User: What surface does this minibinder cover on its target, a DUF86 domain-containing protein from the Bacteroidota/Chlorobiota group?

Target: MGKTVRFFLEHMLDQTGYLIEASRGMTKADFLADRTLRLAFERSLEIIGEAVAKIDDDFKAAHPDIPWRKMRGMRNVVAHVYWEVDHDILWHVVQHDVPVLHEQLKAVLASL

Starting binder: NKKKLKKKLIKEIVKILKYAAKFYKNGDISDDEFSEFLSELFDAMDLVDDIFDDDDDDDDDDDLEDDFDKQLDKLNKILKKLEKKAKKSKKKRQ

Predicted structure:
Amino acid sequence: MGKTVRFFLEHMLDQTGYLIEASRGMTKADFLADRTLRLAFERSLEIIGEAVAKIDDDFKAAHPDIPWRKMRGMRNVVAHVYWEVDHDILWHVVQHDVPVLHEQLKAVLASL
Amino acid sequence: NKKKLKKKLIKEIVKILKYAAKFYKNGDISDDEFSEFLSELFDAMDLVDDIFDDDDDDDDDDDLEDDFDKQLDKLNKILKKLEKKAKKSKKKRQ
């Protein structure tokens, strides 16, 4: 059987859940000092963007409140320009954008 | 030709990302403003990748120049908005 939209959404939810839990109680200074964690966070964002690429356009059109383009763009910035991008951007995304996305993904999965 | 236009737009996006991060670190723009600029720039990056996909071999130079000009204009508007908000914040702190 091929992979379903549910499969990809569940993987995205798993990644956003990891990012929230791994950053819990962490300061920005701790994050900036932890290279291994930064690499793990970058990989999680890449997995999210790759999963978005596997979801068909009809499904995305039916759920316009999900920021599909933003998630792919975020992955592309991480992939293309990691060494040029300030790690404050990565921290901000994890602290401010990921929790919102996590709740959006839960809502979409509940509606299937 | 398509690769060169794509690289130019990506460099512009990276430049604006660096300014946004700098202004944010300096307290010149808020958390919400930073999130908004990041969202616009991430959308722009994805659109650039879509429009300037290297796998498409059916190139119309007039269409590519129009697409490039549209994306560059959009990025310049984002940059102007960012600079305006950062300038406004500095006056407020004085």
């Amino acid at each position: 059987m091929g992979k379903t939209v549910r499969f990809f959404l569940e993987h995205m939810l798993d990644q956003t859940g990891y990012l929230i839990e791994a950053s819990r109680g962490m300061t920005k200074a701790d994050f900036l000092a932890d290279r291994t964690l930064r690499l793990a966070f970058e990989r999680s964002l890449e997995i999210i963007g790759e999963a978005v690429a596997k979801i068909d356009d009809d499904f995305k059109a039916a759920h316009p409140d999900i920021p599909w383009r933003k998630m792919r763009g975020m992955r592309n910035v991480v992939a293309h320009v990691y060494w040029e991008v300030d790690h404050d951007i990565l921290w901000h995304v994890v602290q401010h954008d990921v929790p919102v996305l996590h709740e959006q993904l839960k809502a979409v999965l509940a509606s299937l | 030709n398509k690769k060169k236009l794509k690289k130019k737009l990506i460099k512009e996006i990276v430049k604006i990302l660096k300014y946004a991060a700098k202004f944010y670190k300096n307290g010149d723009i808020s958390d919400d403003e930073f999130s908004e600029f990041l969202s616009e720039l991430f959308d722009a990056m994805d659109l650039v990748d879509d429009i300037f996909d290297d796998d498409d071999d059916d190139d119309d130079d007039d269409d590519l120049e129009d697409d490039f000009d549209k994306q560059l204009d959009k990025l310049n508007k984002i940059l102007k908005k960012l600079e305006k908000k950062a300038k406004k914040s500095k006056k407020k702190r004085q």

Model: It covers two helical stretches and the loop between them. The target offers basic R69, K70 and R72, nonpolar M74, V77, I89 and V93, and acidic D86 and D88, facing the binder's first two helices. Every structure and outcome here is a computer prediction, with nothing measured. Substitutions are always in the binder, and each design is compared with the template, the best so far.

User: What happens with A21R, K25H, F42I and D46S?

Model: A21 sits against target D86 and I89, K25 pairs with D86 and D88, F42 lies across K70, G73, M74, V77 and V93, and D46 pairs with R69 and R72. The design is much less likely to bind, by the model. It has no reliable placement, perhaps because it gives up salt bridges and a central ring together.

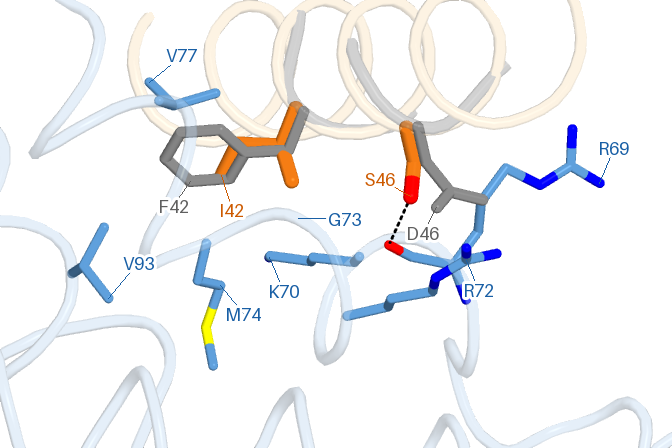
F42I and D46S near target R69, K70, R72, M74 and V93, with old side chains gray, new ones orange and target residues blue. The close-ups each come from a single predicted structure, whose polar contacts are dashed; the description keeps to bonds found in a majority of the models.

User: And L17Q, S39G, F42Y and D46S?

Model: L17 touches target V77 and I89, and S39 touches K70, beside the F42 and D46 sites. The model rates binding less likely. Y42 hydrogen-bonds to target D97 but leaves V93, Q17 loses V77, G39 only grazes K70, and S46 forms no salt bridges. The new polar contact apparently cannot repay those losses.

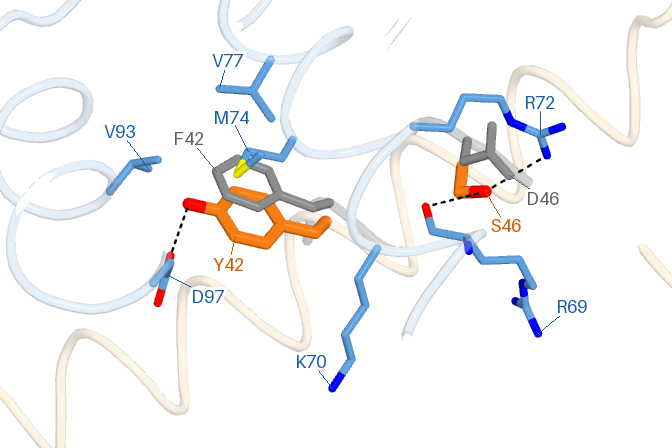
F42Y and D46S near target R69, R72, V93 and D97.

User: What about L17V, S39E, D43Q and M45N?

Model: Besides the changes at 17 and 39, this replaces D43, which meets target R69 and the K70 backbone, and M45, which covers G73, N76 and V77. This design is less likely to bind, by the model. V17 trades target V77 for V85, and N45 hydrogen-bonds to N76 but leaves G73. Thinner nonpolar cover may be the cost.

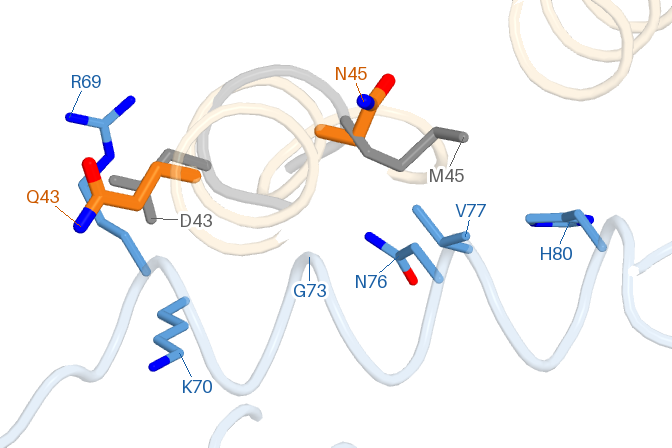
M45N and D43Q near target R69, K70, N76 and V77.

User: How do V14F and D53S fare?

Model: V14 touches target V81, while D53 sits in a loop with no lasting contact. By the model, the design is more likely to bind, and it becomes the template. F14 reaches target V77, H80 and W83, and binder K11 gains W83, although K18 loses its salt bridge to E84. S53 stays clear, so the ring's broader packing is the likelier cause.

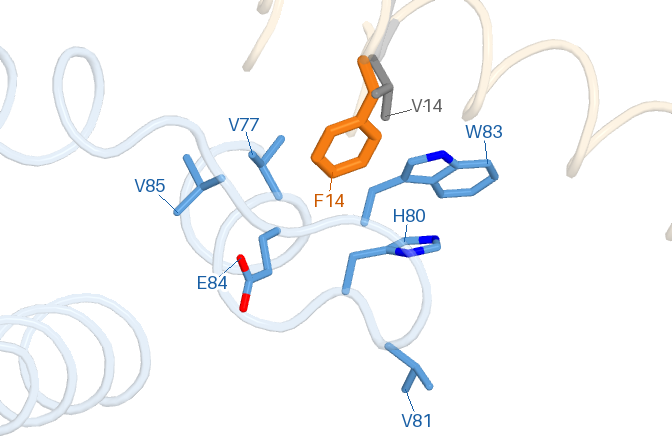
V14F near target V77, H80, V81 and W83.

User: What do S39A and D50E do?

Model: S39 touches target K70, and D50 pairs with R69. The predicted chance of binding is about the same, so the template stays. A39 and E50 keep those contacts, consistent with conservative changes.

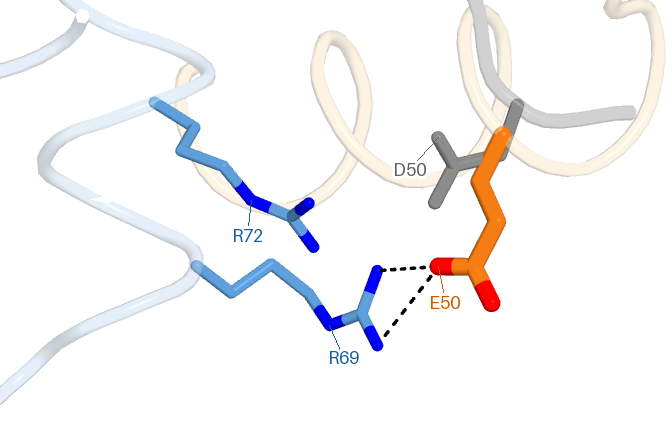
D50E near target R69 and R72.

User: And S39E with M45N?

Model: S39 borders target K70, and M45 spans G73, N76 and V77. Binding is much less likely, by the model. E39 still touches K70, but N45 keeps only a hydrogen bond to N76, and binder I10 and K11 lose H80 and W83. Lost methionine packing is a plausible cause, though these substitutions never appear apart.

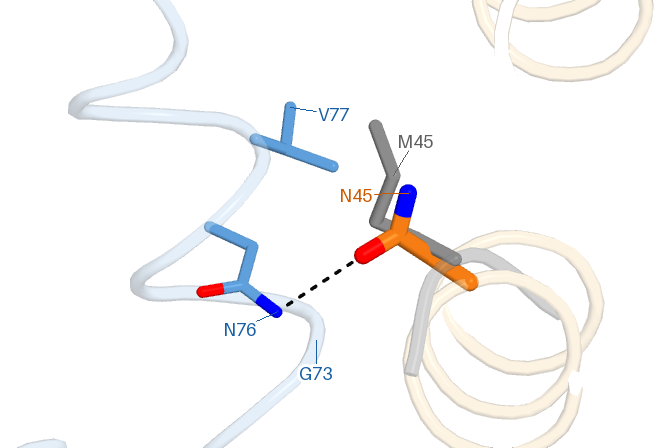
M45N near target G73, N76 and V77.

User: What about F14S, F34L, F42L and D43K?

Model: F14 meets target V77, H80 and W83, F34 meets I89 and H92, F42 covers the patch around M74, and D43 borders R69. The model finds this design less likely to bind. S14 touches only E84, L34 loses I89, L42 loses V77 and V93, and K43 hardly reaches R69. The smaller side chains probably leave nonpolar surface uncovered.

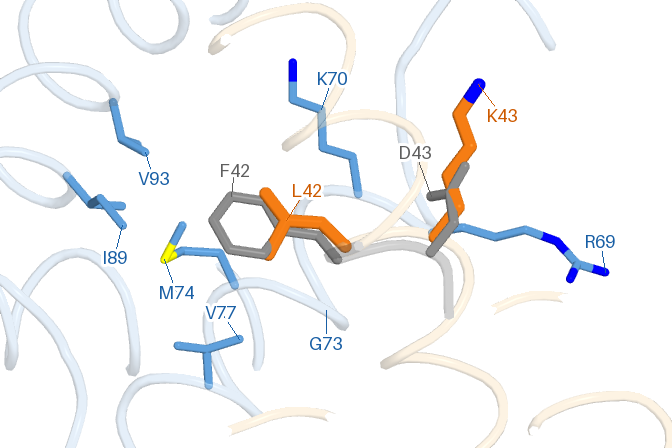
F42L and D43K near target R69, K70, V77 and V93.

User: How does Y24K with F42D turn out?

Model: Y24 only brushes target H92 and H96, whereas F42 nestles among M74, V77 and V93. The design is much less likely to bind, by the model, and finds no dependable position. Burying a carboxylate against that greasy patch is probably costly, though K24 may contribute.

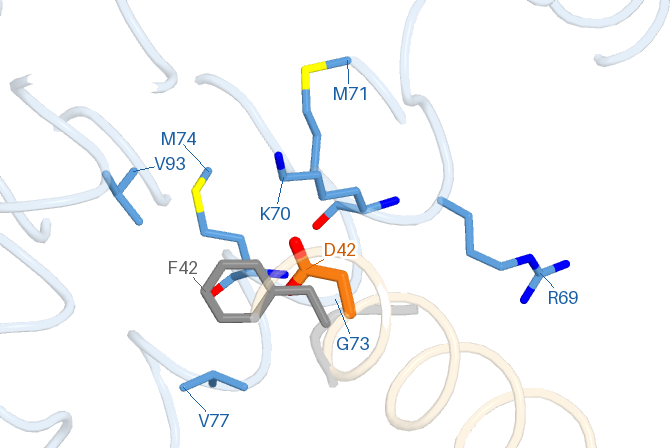
F42D, laid onto the template's pose, near target M74, V77 and V93.

User: And N1S, D43I and D69Y?

Model: Binder N1 and D69 make no lasting target contact, while D43 meets target R69 and the K70 backbone. The model sees binding as about equally likely, and the template stands. I43 still touches R69, so an acid seems dispensable here. Binder Y24 and D31 gain hydrogen bonds to H92 and H96, perhaps offsetting lost contacts with W83.

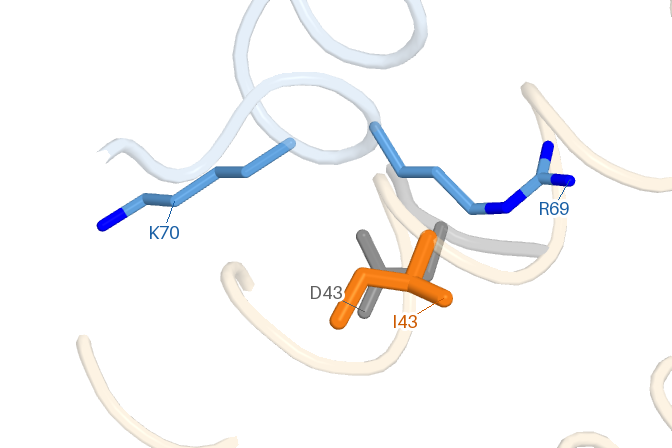
D43I near target R69 and K70.

User: What happens with K11M, F14Q, F42M and D46A?

Model: K11 and F14 both touch target W83, F42 reaches V93, and D46 pairs with R69. By the model, binding becomes much less likely. M11 loses contact, Q14 only skims W83, M42 misses V93, and A46 cannot form a salt bridge. Both helices seem to loosen, with no single cause separable.

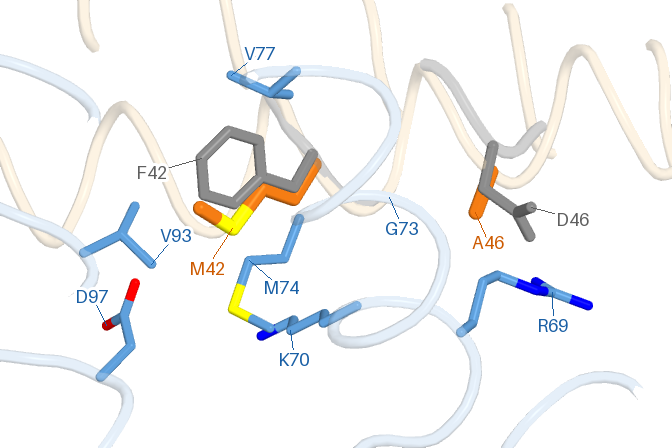
F42M and D46A near target R69, M74, V77 and V93.

User: What about L17V, A21V and S39A?

Model: L17 touches target V77 and I89, A21 touches D86 and I89, and S39 touches K70. This design is much less likely to bind, the model predicts. V17 scarcely reaches I89, V21 loses D86, and binder F34 leaves I89. Since A39 appeared earlier without evident harm, the valines are the likelier cause.

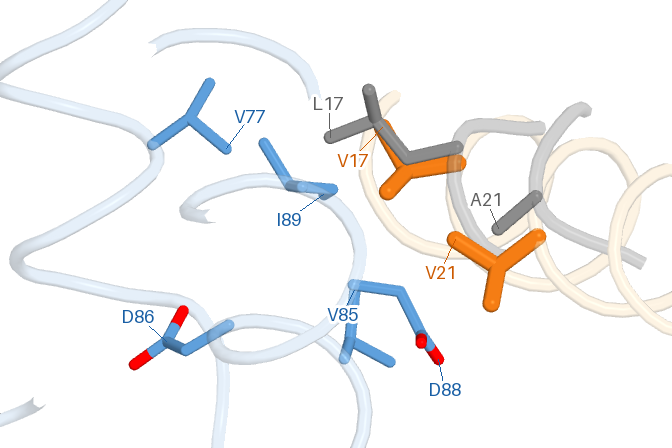
A21V and L17V near target V77, D86 and I89.

User: And A21T, D43V and D50E?

Model: A21 adjoins target D86 and I89, while D43 and D50 both meet R69. The design is more likely to bind, by the model, and becomes the template. T21 keeps I89, V43 lies against R69 and K70, and E50 pairs with both R69 and R72. Binder Y24 also hydrogen-bonds to H92. Glutamate's reach may help, but it brought no gain alongside S39A, so the credit stays with the combination.

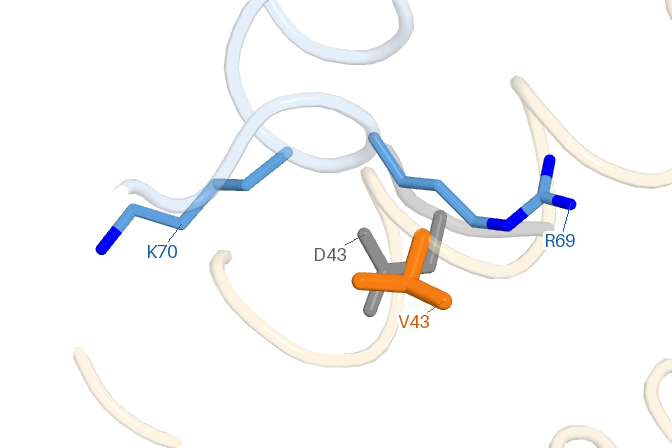
D43V near target R69 and K70.

User: How do F42M, D46Q and D49T fare?

Model: F42 covers the nonpolar patch, D46 pairs with target R69 and R72, and D49 hydrogen-bonds to N76 and Y82. The model makes binding less likely. M42 again misses V93, Q46 touches the arginines without salt bridges, and T49 loses contact. Similar size apparently does not replace a ring or a charge.

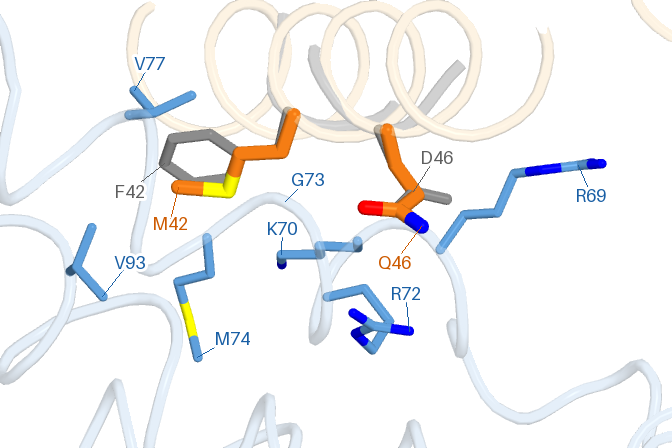
F42M and D46Q near target R69, R72, M74 and V93.

User: What do I10V, T21I and L47I do?

Model: I10 touches target Y82, T21 touches I89, and L47 touches R69. Binding is far less likely, by the model. V10 loses contact and I47 keeps R69. I21 meets D86 and I89, while binder K25 loses its packing against D86. A larger nonpolar group may sit poorly beside that acid, though the contacts hardly explain so large a drop.

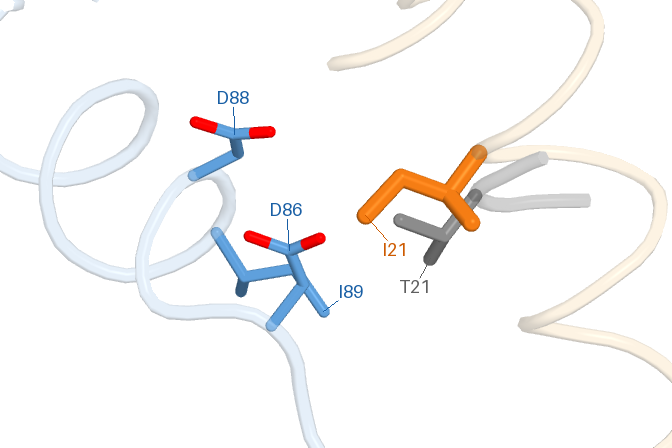
T21I near target D86, D88 and I89.

User: And T21V with E50A?

Model: T21 rests against target I89, and E50 pairs with R69 and R72. The model judges this design much less likely to bind. V21 keeps I89, but A50 touches nothing, and binder M45 and D49 lose their packing against Y82. The missing salt bridges are a likely cause, although V21 also featured in an earlier large drop.

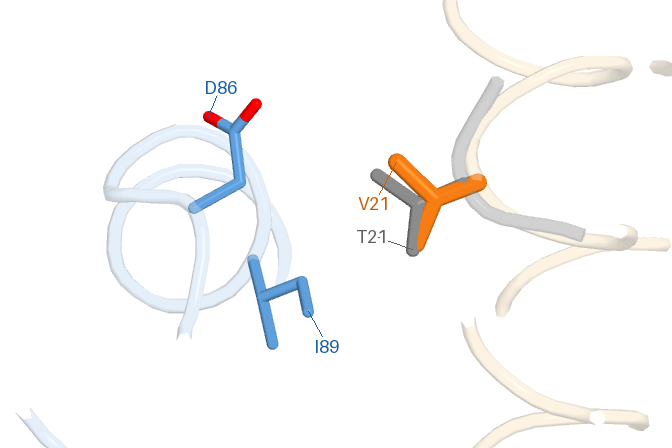
T21V near target D86 and I89.

User: What about K11A, F14V, S35Y and F42S?

Model: K11 touches target W83, F14 touches V77 and W83, S35 hydrogen-bonds to H92, and F42 covers the patch around M74. By the model, this one is much less likely to bind. No trustworthy arrangement emerges. Removing both rings probably strips away the main nonpolar anchors, and tyrosine may crowd H92.

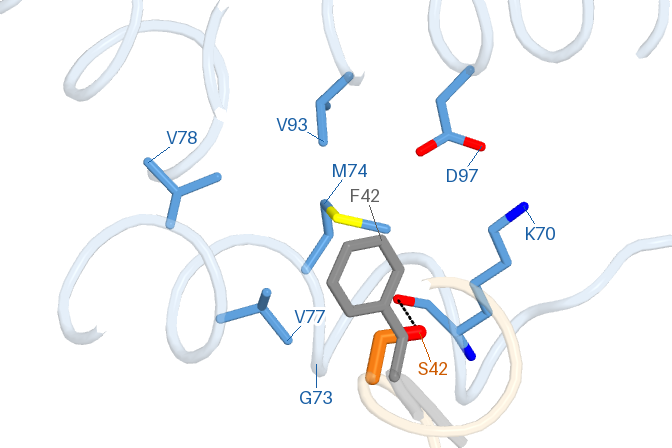
F42S near target M74, V77 and V93.

User: What happens with S39T, D49E, D60K and D67M?

Model: S39 touches target K70, and D49 hydrogen-bonds to N76 and Y82. D60 and D67, in the binder's third helix, have no lasting contact. The design is more likely to bind, by the model, and becomes the template. T39 adds a hydrogen bond to K70, E49 rests against N76, K60 stays clear, and M67 grazes R69. Binder F14 regains H80, while contacts with Y82 fade. The new hydrogen bond may help, but no substitution is isolated.

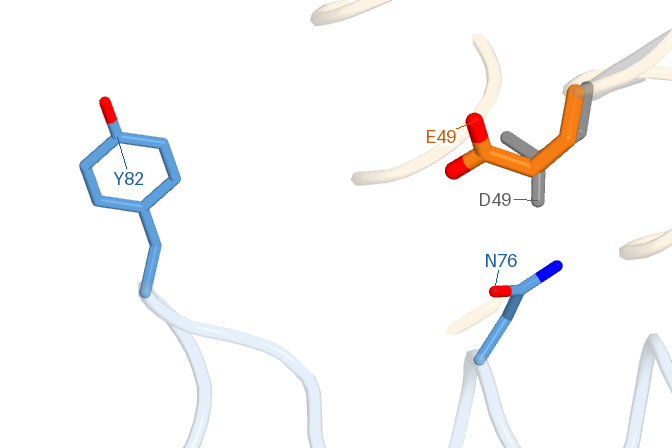
D49E near target N76 and Y82.

User: Which design is best overall?

Model: That last one, carrying V14F, A21T, S39T, D43V, D49E, D50E, D53S, D60K and D67M. It is much more likely to bind than the starting binder, by the model, and its interface is predicted with confidence.

Final binder: NKKKLKKKLIKEIFKILKYATKFYKNGDISDDEFSEFLTELFVAMDLVEEIFSDDDDDDKDDDLEDMFDKQLDKLNKILKKLEKKAKKSKKKRQ

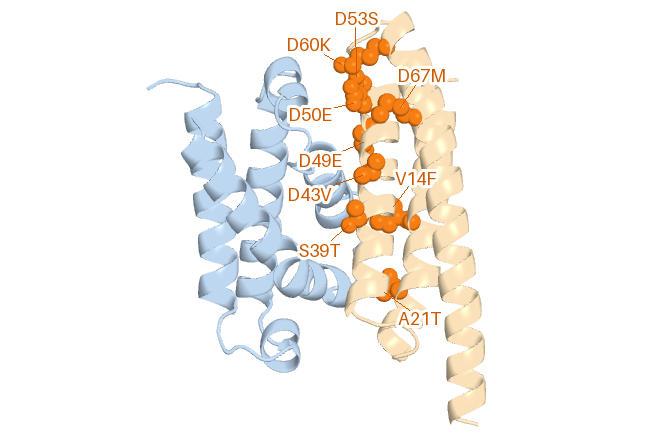
The final complex, with the target pale blue, the binder pale orange and side chains that differ from the start as orange spheres.

User: What does this target want from a binder?

Model: The predictions favor two phenylalanine anchors: binder F42 over target M74, V77 and V93, and F14 against V77, H80 and W83. Nonpolar L17, F34 and L38 surround target I89, while M45 covers G73 and V77.

Around that core they favor complementary charges, with binder D46 and E50 facing R69 and R72, and K25 facing D86 and D88. Binder Y24, S35, D31 and T39 supply hydrogen bonds to target H92, H96 and K70. Position 21 appears to suit alanine or threonine, and 43 tolerates a branched nonpolar residue.

They disfavor replacing either anchor, shortening L17, putting asparagine at 45, removing the acids at 46 or 50, and placing valine, isoleucine or arginine at 21. Because these substitutions came in groups, each preference is an inference from the pattern across designs.